# A helical minibinder against inosine-5'-monophosphate dehydrogenase

The starting design is a 65-residue minibinder that lays two helices against inosine-5'-monophosphate dehydrogenase from Methanosarcinales. The target sequence may represent a single domain of the enzyme.

Target: MTRGVITVPMDIPVKEVAYLMANQHVSGIAVIDHTGEIVGVISEMDMLKTVKDESLLDKPVESIMNYYVQSVKPTTSLKVAAEMMMEHGFHRLIVLSESGVGASNRPIGILSASDIVKIISQAY

Starting design: MSEEDIRLNTAFTLHLIRSLVEFGEFDNVEILLEDAKEAEYLRPYYDEFKRVFEELKEEYRRRNQ

Modelled complex:
């Protein structure tokens, strides 16, 4: 299921995001600036806005994306991550690095509930 | 952090390594390893994480040549 984290630039047209989601079978995409830092997230739920207003399809993804990136560090407690998902109804969390080479807040992964189940099955 | 919490989070780190290597995202694994090295409760497992990464990277190269 997981293909790593898919990213797009802020100015990509919304319609290109629709093609990407459909063709790659992903429901959430990280939006990055020119330095590779995350600036937002776009989900299938956000894309539903285009059904009510088709003019959004030609606009940059930044016009409809969620600026509140729901994220964890690789070092965040898995229990905390699970609590975030349960409490807020988040389907996915972006895994962000804060200490790597290059830009801070770089998306390096994605964590879903099914990933957590896999992790539980592998932990002893 | 409890032993159970450490076990879950070491499994989380290994899961991320496997997922990233599956898609050839080796640079992102290097970043992940730096994060793990800086975290006190993961640092003792750093050599294992690196060993697993090297094994999976070699396996990836064999499958994709």
């Amino acid at each position: 299921m997981t293909r790593g984290v898919i990213t797009v630039p802020m100015d990509i047209p919304v319609k290109e995001v629709a093609y990407l989601m459909a063709n790659q079978h992903v429901s959430g995409i990280a939006v990055i600036d020119h330095t590779g830092e995350i600036v937002g997230v776009i989900s299938e739920m956000d894309m539903l806005k285009t059904v009510k207003d088709e003019s959004l399809l030609d606009k940059p993804v930044e016009s409809i994306m969620n600026y509140y990136v729901q994220s964890v560090k690789p070092t965040t407690s898995l229990k905390v991550a699970a609590e975030m998902m349960m409490e807020h109804g988040f389907h996915r969390l972006i895994v962000l690095s804060e200490s790597g080479v290059g830009a801070s807040n770089r998306p390096i992964g994605i964590l879903s509930a099914s990933d957590i189940v896999k992790i539980i099955s592998q932990a002893y | 952090m409890s032993e159970e919490d450490i076990r879950l989070n070491t499994a989380f780190t290994l899961h991320l390594i496997r997922s990233l290597v599956e898609f050839g995202e080796f640079d992102n694994v290097e970043i992940l390893l730096e994060d793990a090295k800086e975290a006190e409760y993961l640092r003792p497992y750093y050599d294992e994480f690196k060993r697993v990464f090297e094994e999976l990277k070699e396996e990836y190269r064999r499958r994709n040549q």

The binder's first helix sets L8, A11, F12 and L16 against a hydrophobic surface formed by target P74, L78, V95, L111, I119 and A123, while binder N9 hydrogen-bonds to the target backbone. In the connecting loop, binder F23 meets the target's N-terminal segment. The second helix runs back across target I108, P74 and S97, and the loop beyond it rests on target T75.

Nothing here is measured experimentally: structures and binding effects alike are computational predictions. Each design is made from the best design so far and compared with it, and all changes are in the binder.

## The face of the first helix

With F12D, the design is predicted to bind far worse. The phenylalanine lies among target P74, L78, L111 and I119, whereas the aspartate version has no reliable placement on the target. Trading a large nonpolar ring for a charge in these surroundings probably costs both packing and hydration. F12 stays.

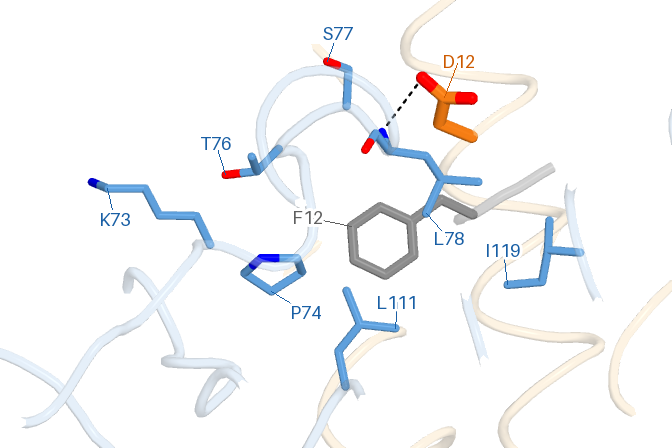
F12D beside target P74, L78, L111 and I119, with the old side chain gray, the new one orange and target residues blue. Here and below, any dashes link polar atoms that lie close in one sampled model; only those that persist from model to model count as bonds in the text.

R7F, nearer the start of the helix, makes the modelled interaction weaker. Arginine rests against target A123 and Y124, and with phenylalanine the binder's position becomes uncertain. A flexible chain with a water-compatible tip may suit this spot better than a rigid ring, and R7 is retained.

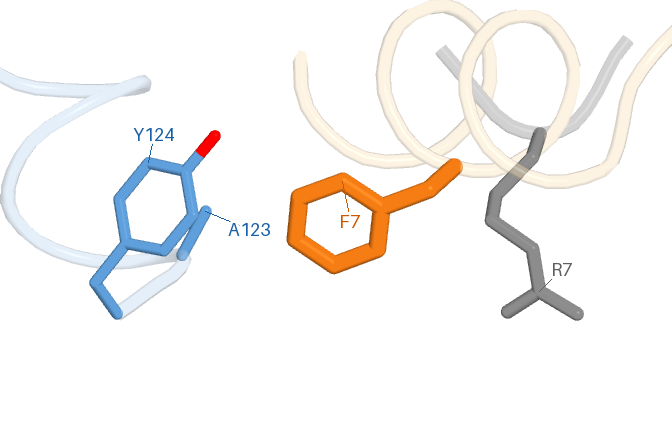
R7F with target A123 and Y124.

The next design combines L8I, N9L and F12L with N28I on the second helix, and computed binding is about the same. The binder, however, sits elsewhere. Originally these positions meet the target around L78 and I108. Now I8 touches target A18 and Y19, L9 meets target T50 and L57, L12 lies against target A18, M21 and M47, and I28 grazes target M45 and L48. The result therefore says little about whether the original site tolerates these changes, and none is carried forward.

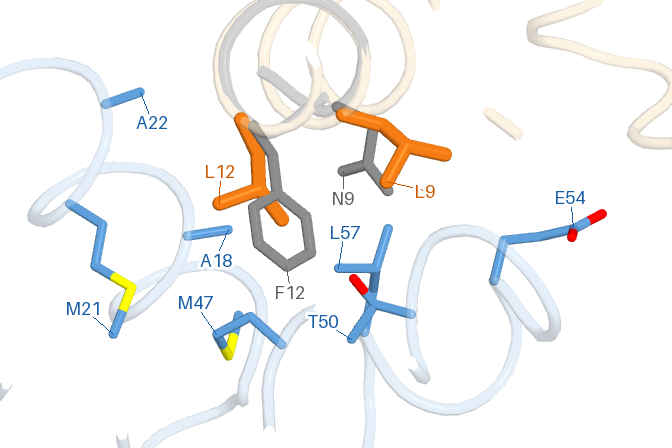
F12L and N9L, with the old binder laid onto the new pose, near target A18, M21, M47, T50 and L57.

## Around the target's N-terminus and I108

E22P, in the loop between the helices, is expected to enhance affinity. Glutamate has no lasting partner, but proline leans on target M1, and a backbone-to-backbone hydrogen bond appears between binder S19 and target G4. Proline restricts backbone rotation, so it may hold the turn in a shape that fits the target's N-terminal segment. This becomes the best design so far.

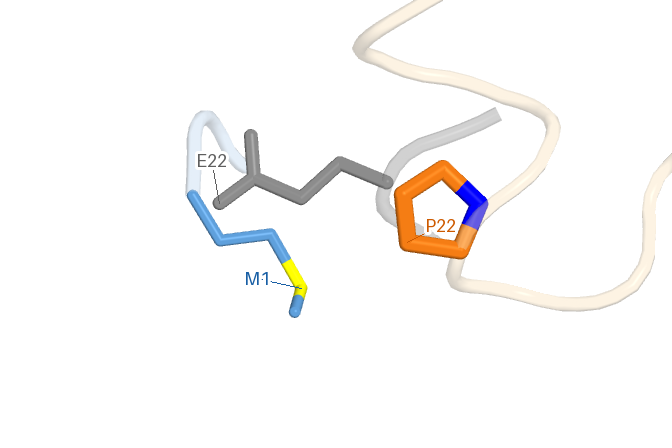
E22P with target M1.

Computed binding goes down with H15L on the first helix. Histidine touches target T2, D115 and I119; leucine keeps D115 and I119 but exchanges T2 for K118. The lost contact may matter, as may the poor match between a purely nonpolar side chain and charged neighbours. The change is dropped.

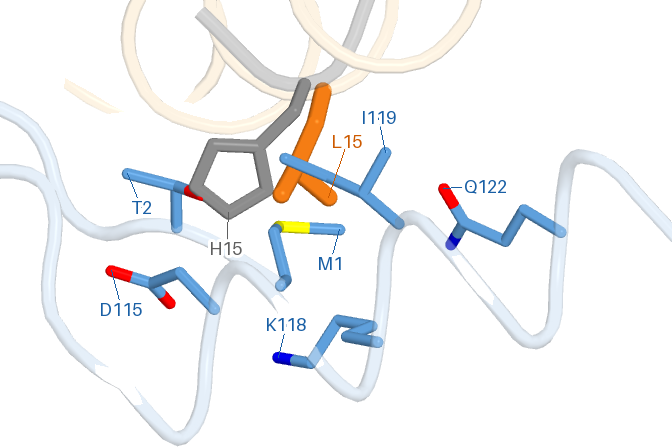
H15L among target T2, D115, K118 and I119.

N28R makes the design more likely to bind, by the model. From the second helix, asparagine reaches only target I108. Arginine keeps that contact, lies against target V5, and hydrogen-bonds to target T7 and the backbone of target P107. Its long aliphatic stem and hydrogen-donating tip seem to suit a site that offers both nonpolar surface and acceptors. R28 is carried forward alongside P22.

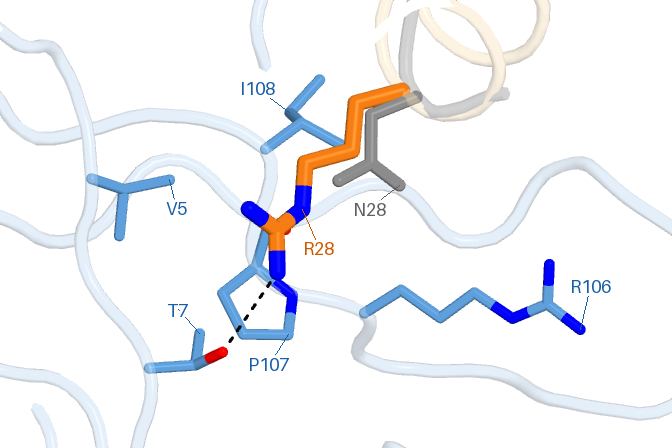
N28R with target V5, T7, P107 and I108.

With L20F, late in the first helix, the modelled interaction gets much weaker. Leucine only brushes target V5 and I108, yet phenylalanine leaves the complex without a dependable arrangement. Such light contacts do not explain so large an effect, though the rigid ring may crowd the interface or the binder's own helices. Leucine remains.

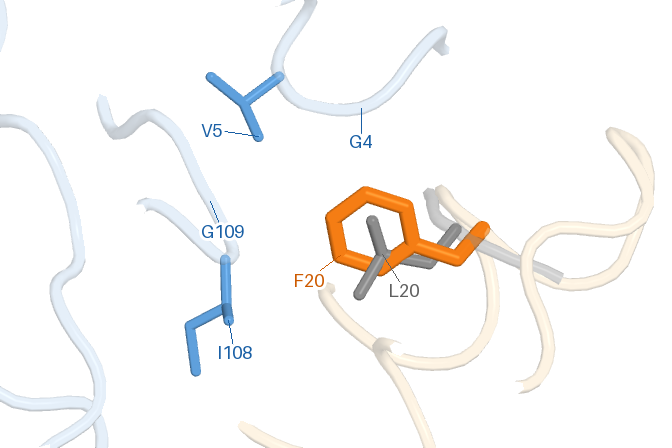
L20F near target G4, V5, I108 and G109.

L32Q is expected to reduce affinity sharply and is set aside. Leucine on the second helix bridges target P74 and I108, while the glutamine version cannot be placed with confidence. The side chains are similar in size, which points to polarity as the likely cause: an amide gives up water here and finds no hydrogen-bond partner in either target side chain.

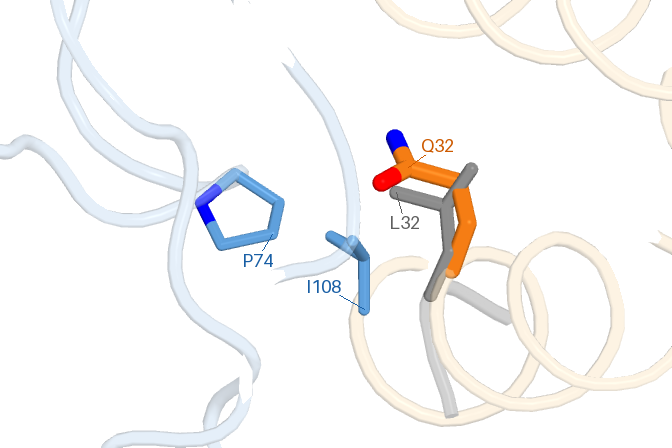
L32Q with target P74 and I108.

F23Y, in the connecting loop, leaves predicted binding essentially unchanged. Phenylalanine covers target M1, T2 and R3, whereas tyrosine keeps only R3. Elsewhere, binder R28 gains a hydrogen bond to the backbone of target V5, and binder L8 loses touch with target I120. These shifts may offset each other, and the best design so far keeps F23.

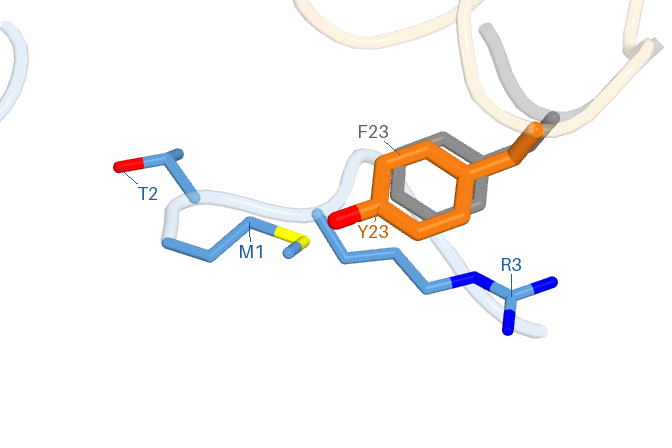
F23Y beside target M1, T2 and R3.

## The L78 patch and the target's strands

The design with L8I is predicted to bind worse. Leucine reaches target L78, K79 and I120, but its isomer reaches only L78. Binder N9 also loses its bond to the backbone of target T76, and binder M1 and F12 part from target S77 and V95, respectively, although binder E4 and R7 gain contacts at the target's C-terminus. Branching closer to the backbone may shorten the side chain's reach and shift the helix. The change is not kept.

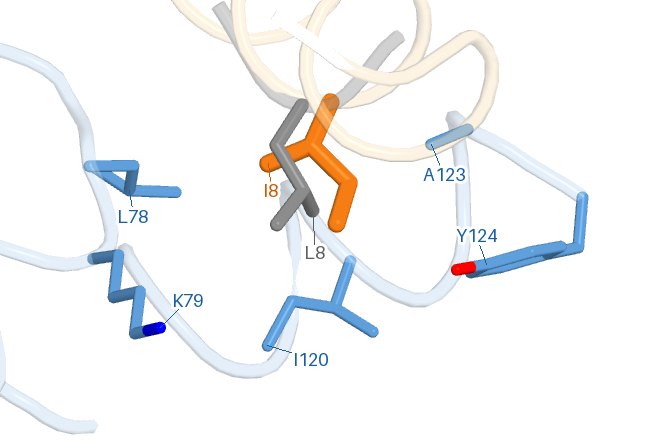
L8I with target L78, K79, I120 and Y124.

When M1L, L8W, F12I and L16V are made together, computed binding goes down steeply. The original residues span target S77, L78, K79 and I120 and the hydrophobic surface around target V95; their replacements yield no trustworthy complex. Smaller, β-branched residues at binder positions 12 and 16 could leave gaps and destabilize the helix, but no single change can be blamed. The whole set is discarded.

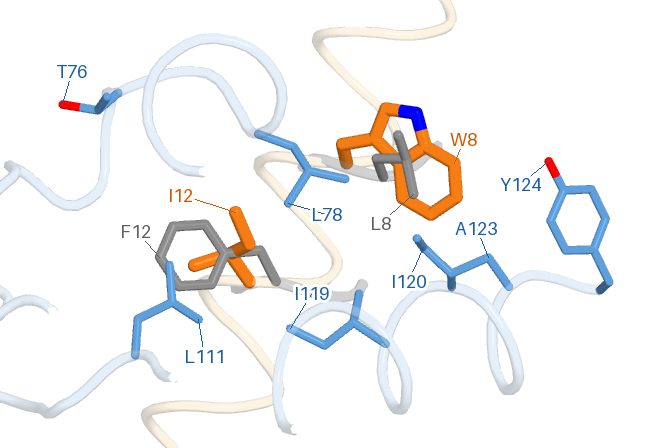
L8W and F12I among target L78, L111, I119, I120 and Y124.

With I31L on the second helix, the modelled interaction gets stronger. Isoleucine touches only target I108, while leucine also reaches target S97 and R106, and binder R28 adds a hydrogen bond to the backbone of target V5. Leucine branches farther from the backbone and generally favors helices, either of which could help. L31 joins the best design so far.

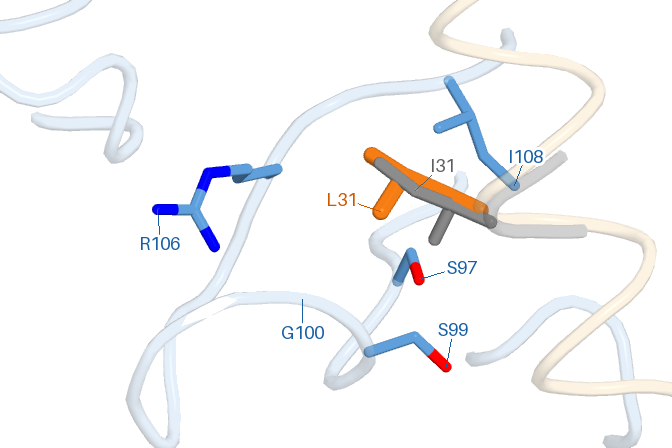
I31L with target S97, R106 and I108.

N9L, made alone, leaves the design far less likely to bind, by the model. Asparagine rests on target S77 and hydrogen-bonds to the backbone of target T76 and L78, where a loop enters a helix. Leucine cannot make those bonds, and no convincing placement emerges. The amide probably helps fix the binder at this site, which would also fit the relocation of the earlier design containing N9L. N9 stays.

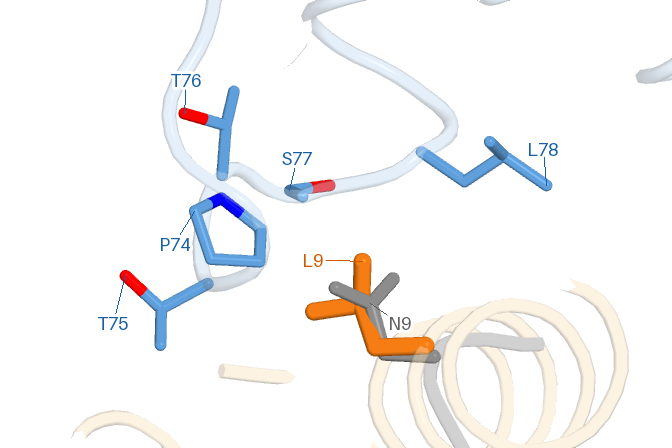
N9L, with the variant laid onto the earlier design's pose, beside target T76, S77 and L78.

## Polar contacts across the interface

H15Y is predicted to bind better and is carried forward. Tyrosine preserves the histidine's contacts with target T2, D115 and I119, adds target K118, and hydrogen-bonds to D115. Binder L42 also meets target T75, although binder L20 eases away from target I108 and binder R28 loses its bond to target V5. Leucine reaches K118 too, without benefit, so the advantage more plausibly comes from a polar ring that keeps T2 while bonding to the aspartate.

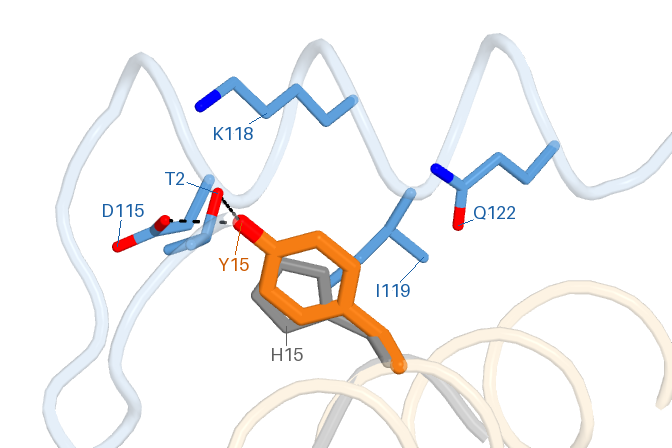
H15Y among target T2, D115, K118 and I119.

Together, L20A, R28E, D35S and Y41F are expected to reduce affinity greatly. A20 still touches target I108. E28 gives up the arginine's bonds to target T7 and P107, instead lying on target R106 and I108 and bonding through its backbone to target S97. S35 loses the aspartate's hydrogen bonds to target S97 and S99, and F41 cannot repeat the tyrosine's bond to the backbone of target T75. Despite some new contacts elsewhere, binder M1, L8 and N9 also lose contacts along target T76 to L78. The broad loss of hydrogen bonds is a plausible cause, but the changes cannot be separated, and the design is dropped.

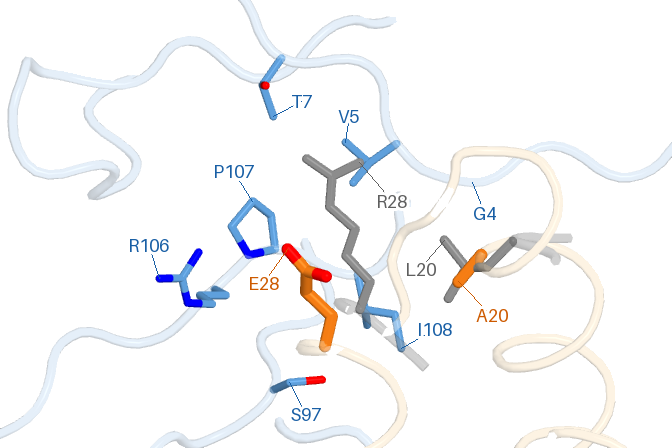
R28E and L20A with target V5, T7, S97, P107 and I108.

S19Y, near the end of the first helix, makes computed binding go down. The serine's backbone bonds to that of target G4, whereas tyrosine holds no persistent contact. Binder P22, R28 and L31 also lose their links to target M1, T7 and S97, respectively. A small side chain probably lets the backbones approach closely, and S19 is retained.

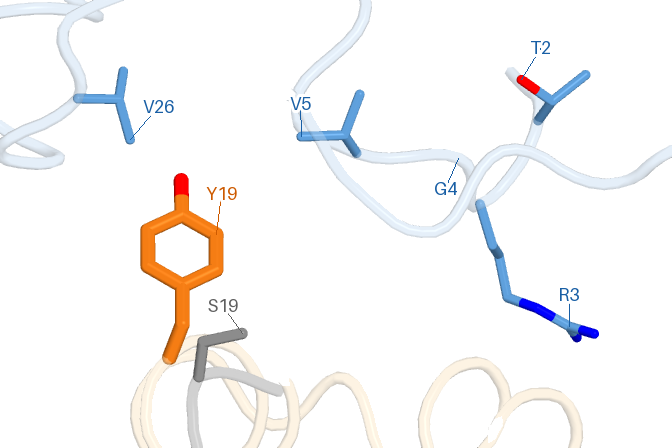
S19Y near target T2, R3, G4 and V5.

## Along the target from T75 to K79

A design combining L8W, L20M, E38G and Y41F is more likely to bind, by the model, and becomes the best design so far. W8 keeps the leucine's contacts with target L78 and K79, reaches target I120 and hydrogen-bonds to target Y124. M20 settles against target I108, which leucine only skims, perhaps bending where phenylalanine cannot. Binder position 38 has no lasting target contact before or after, and F41 trades a hydrogen bond for packing on target T75. Meanwhile, binder R28 switches its hydrogen bonding from target T7 and P107 to the backbone of target V5, and binder L31 leaves target S97.

The broad indole ring is an attractive explanation, but no design isolates it. Both L8W and Y41F also occur in earlier combinations predicted to bind far worse, so a group's outcome is no verdict on each member.

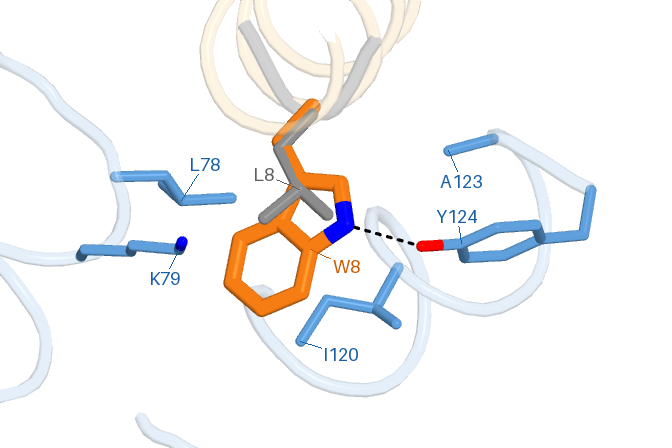
L8W with target L78, K79, I120 and Y124.

With N9Y, the modelled interaction gets far weaker. Tyrosine lies along target T75, T76 and S77 but makes none of the asparagine's bonds to the target backbone. Binder W8 loses its bond to target Y124 and binder M1 leaves target S77, while binder F23 gains target T2. As with leucine, nonpolar surface appears to be no substitute for a compact amide at this site. The change is discarded.

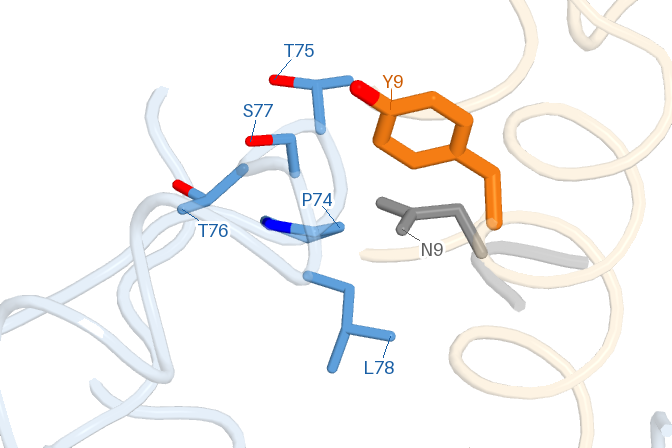
N9Y beside target T75, T76, S77 and L78.

D5Q, early in the first helix, is predicted to bind about as well as the best design so far. Aspartate forms a salt bridge with target K79, while glutamine makes only glancing contact with target S77 and K79. The ion pair seems to add little, perhaps because water competes for it or because binder E4 can pair with the same lysine. D5 stays.

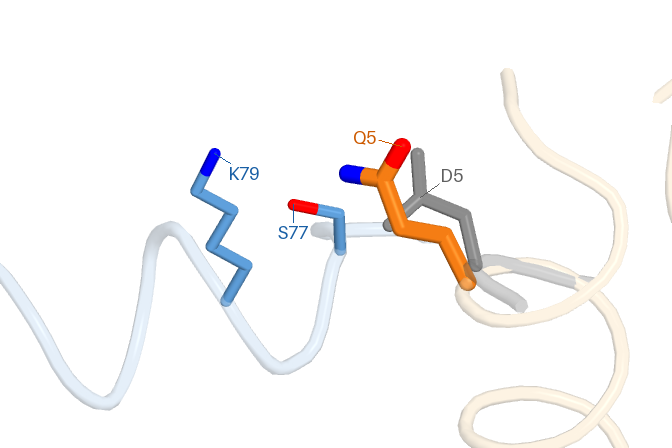
D5Q with target S77 and K79.

## The whole interface

The best design overall carries L8W, H15Y, L20M, E22P, N28R, I31L, E38G and Y41F. It is predicted to bind far better than the starting design, and its interface is modelled with confidence.

Final design: MSEEDIRWNTAFTLYLIRSMVPFGEFDRVELLLEDAKGAEFLRPYYDEFKRVFEELKEEYRRRNQ

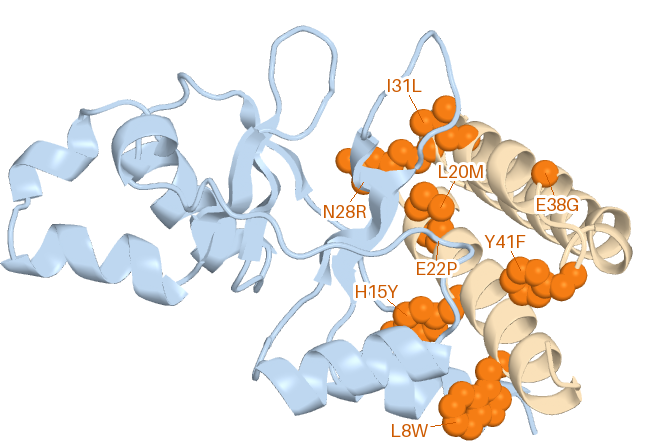
The final complex, with the target pale blue, the binder pale orange and the side chains that differ from the start as orange spheres.

The predictions favor a hydrophobic core with a precise polar anchor beside it. On the binder, this means phenylalanine at 12 against target P74, L78, V95, L111 and I119, leucine at 32 across target P74 and I108, and asparagine at 9 bonded to the backbone of target T76 and L78.

Around that core, they favor side chains that both pack and hydrogen-bond: tyrosine at 15 toward target D115, and arginine at 28 toward target V5 and I108. Leucine is preferred to isoleucine at binder positions 8 and 31, and arginine to phenylalanine at 7. Near the target's N-terminus, the binder does best with a small residue at 19 and proline at 22. Tryptophan at 8 and methionine at 20 are supported only as part of a group, while D5Q and F23Y make little predicted difference.

The changes to avoid, by the model, are those that put charge or polarity at binder positions 12 or 32, remove the amide at 9, leave 15 purely aliphatic, or introduce a bulky ring at 19 or 20.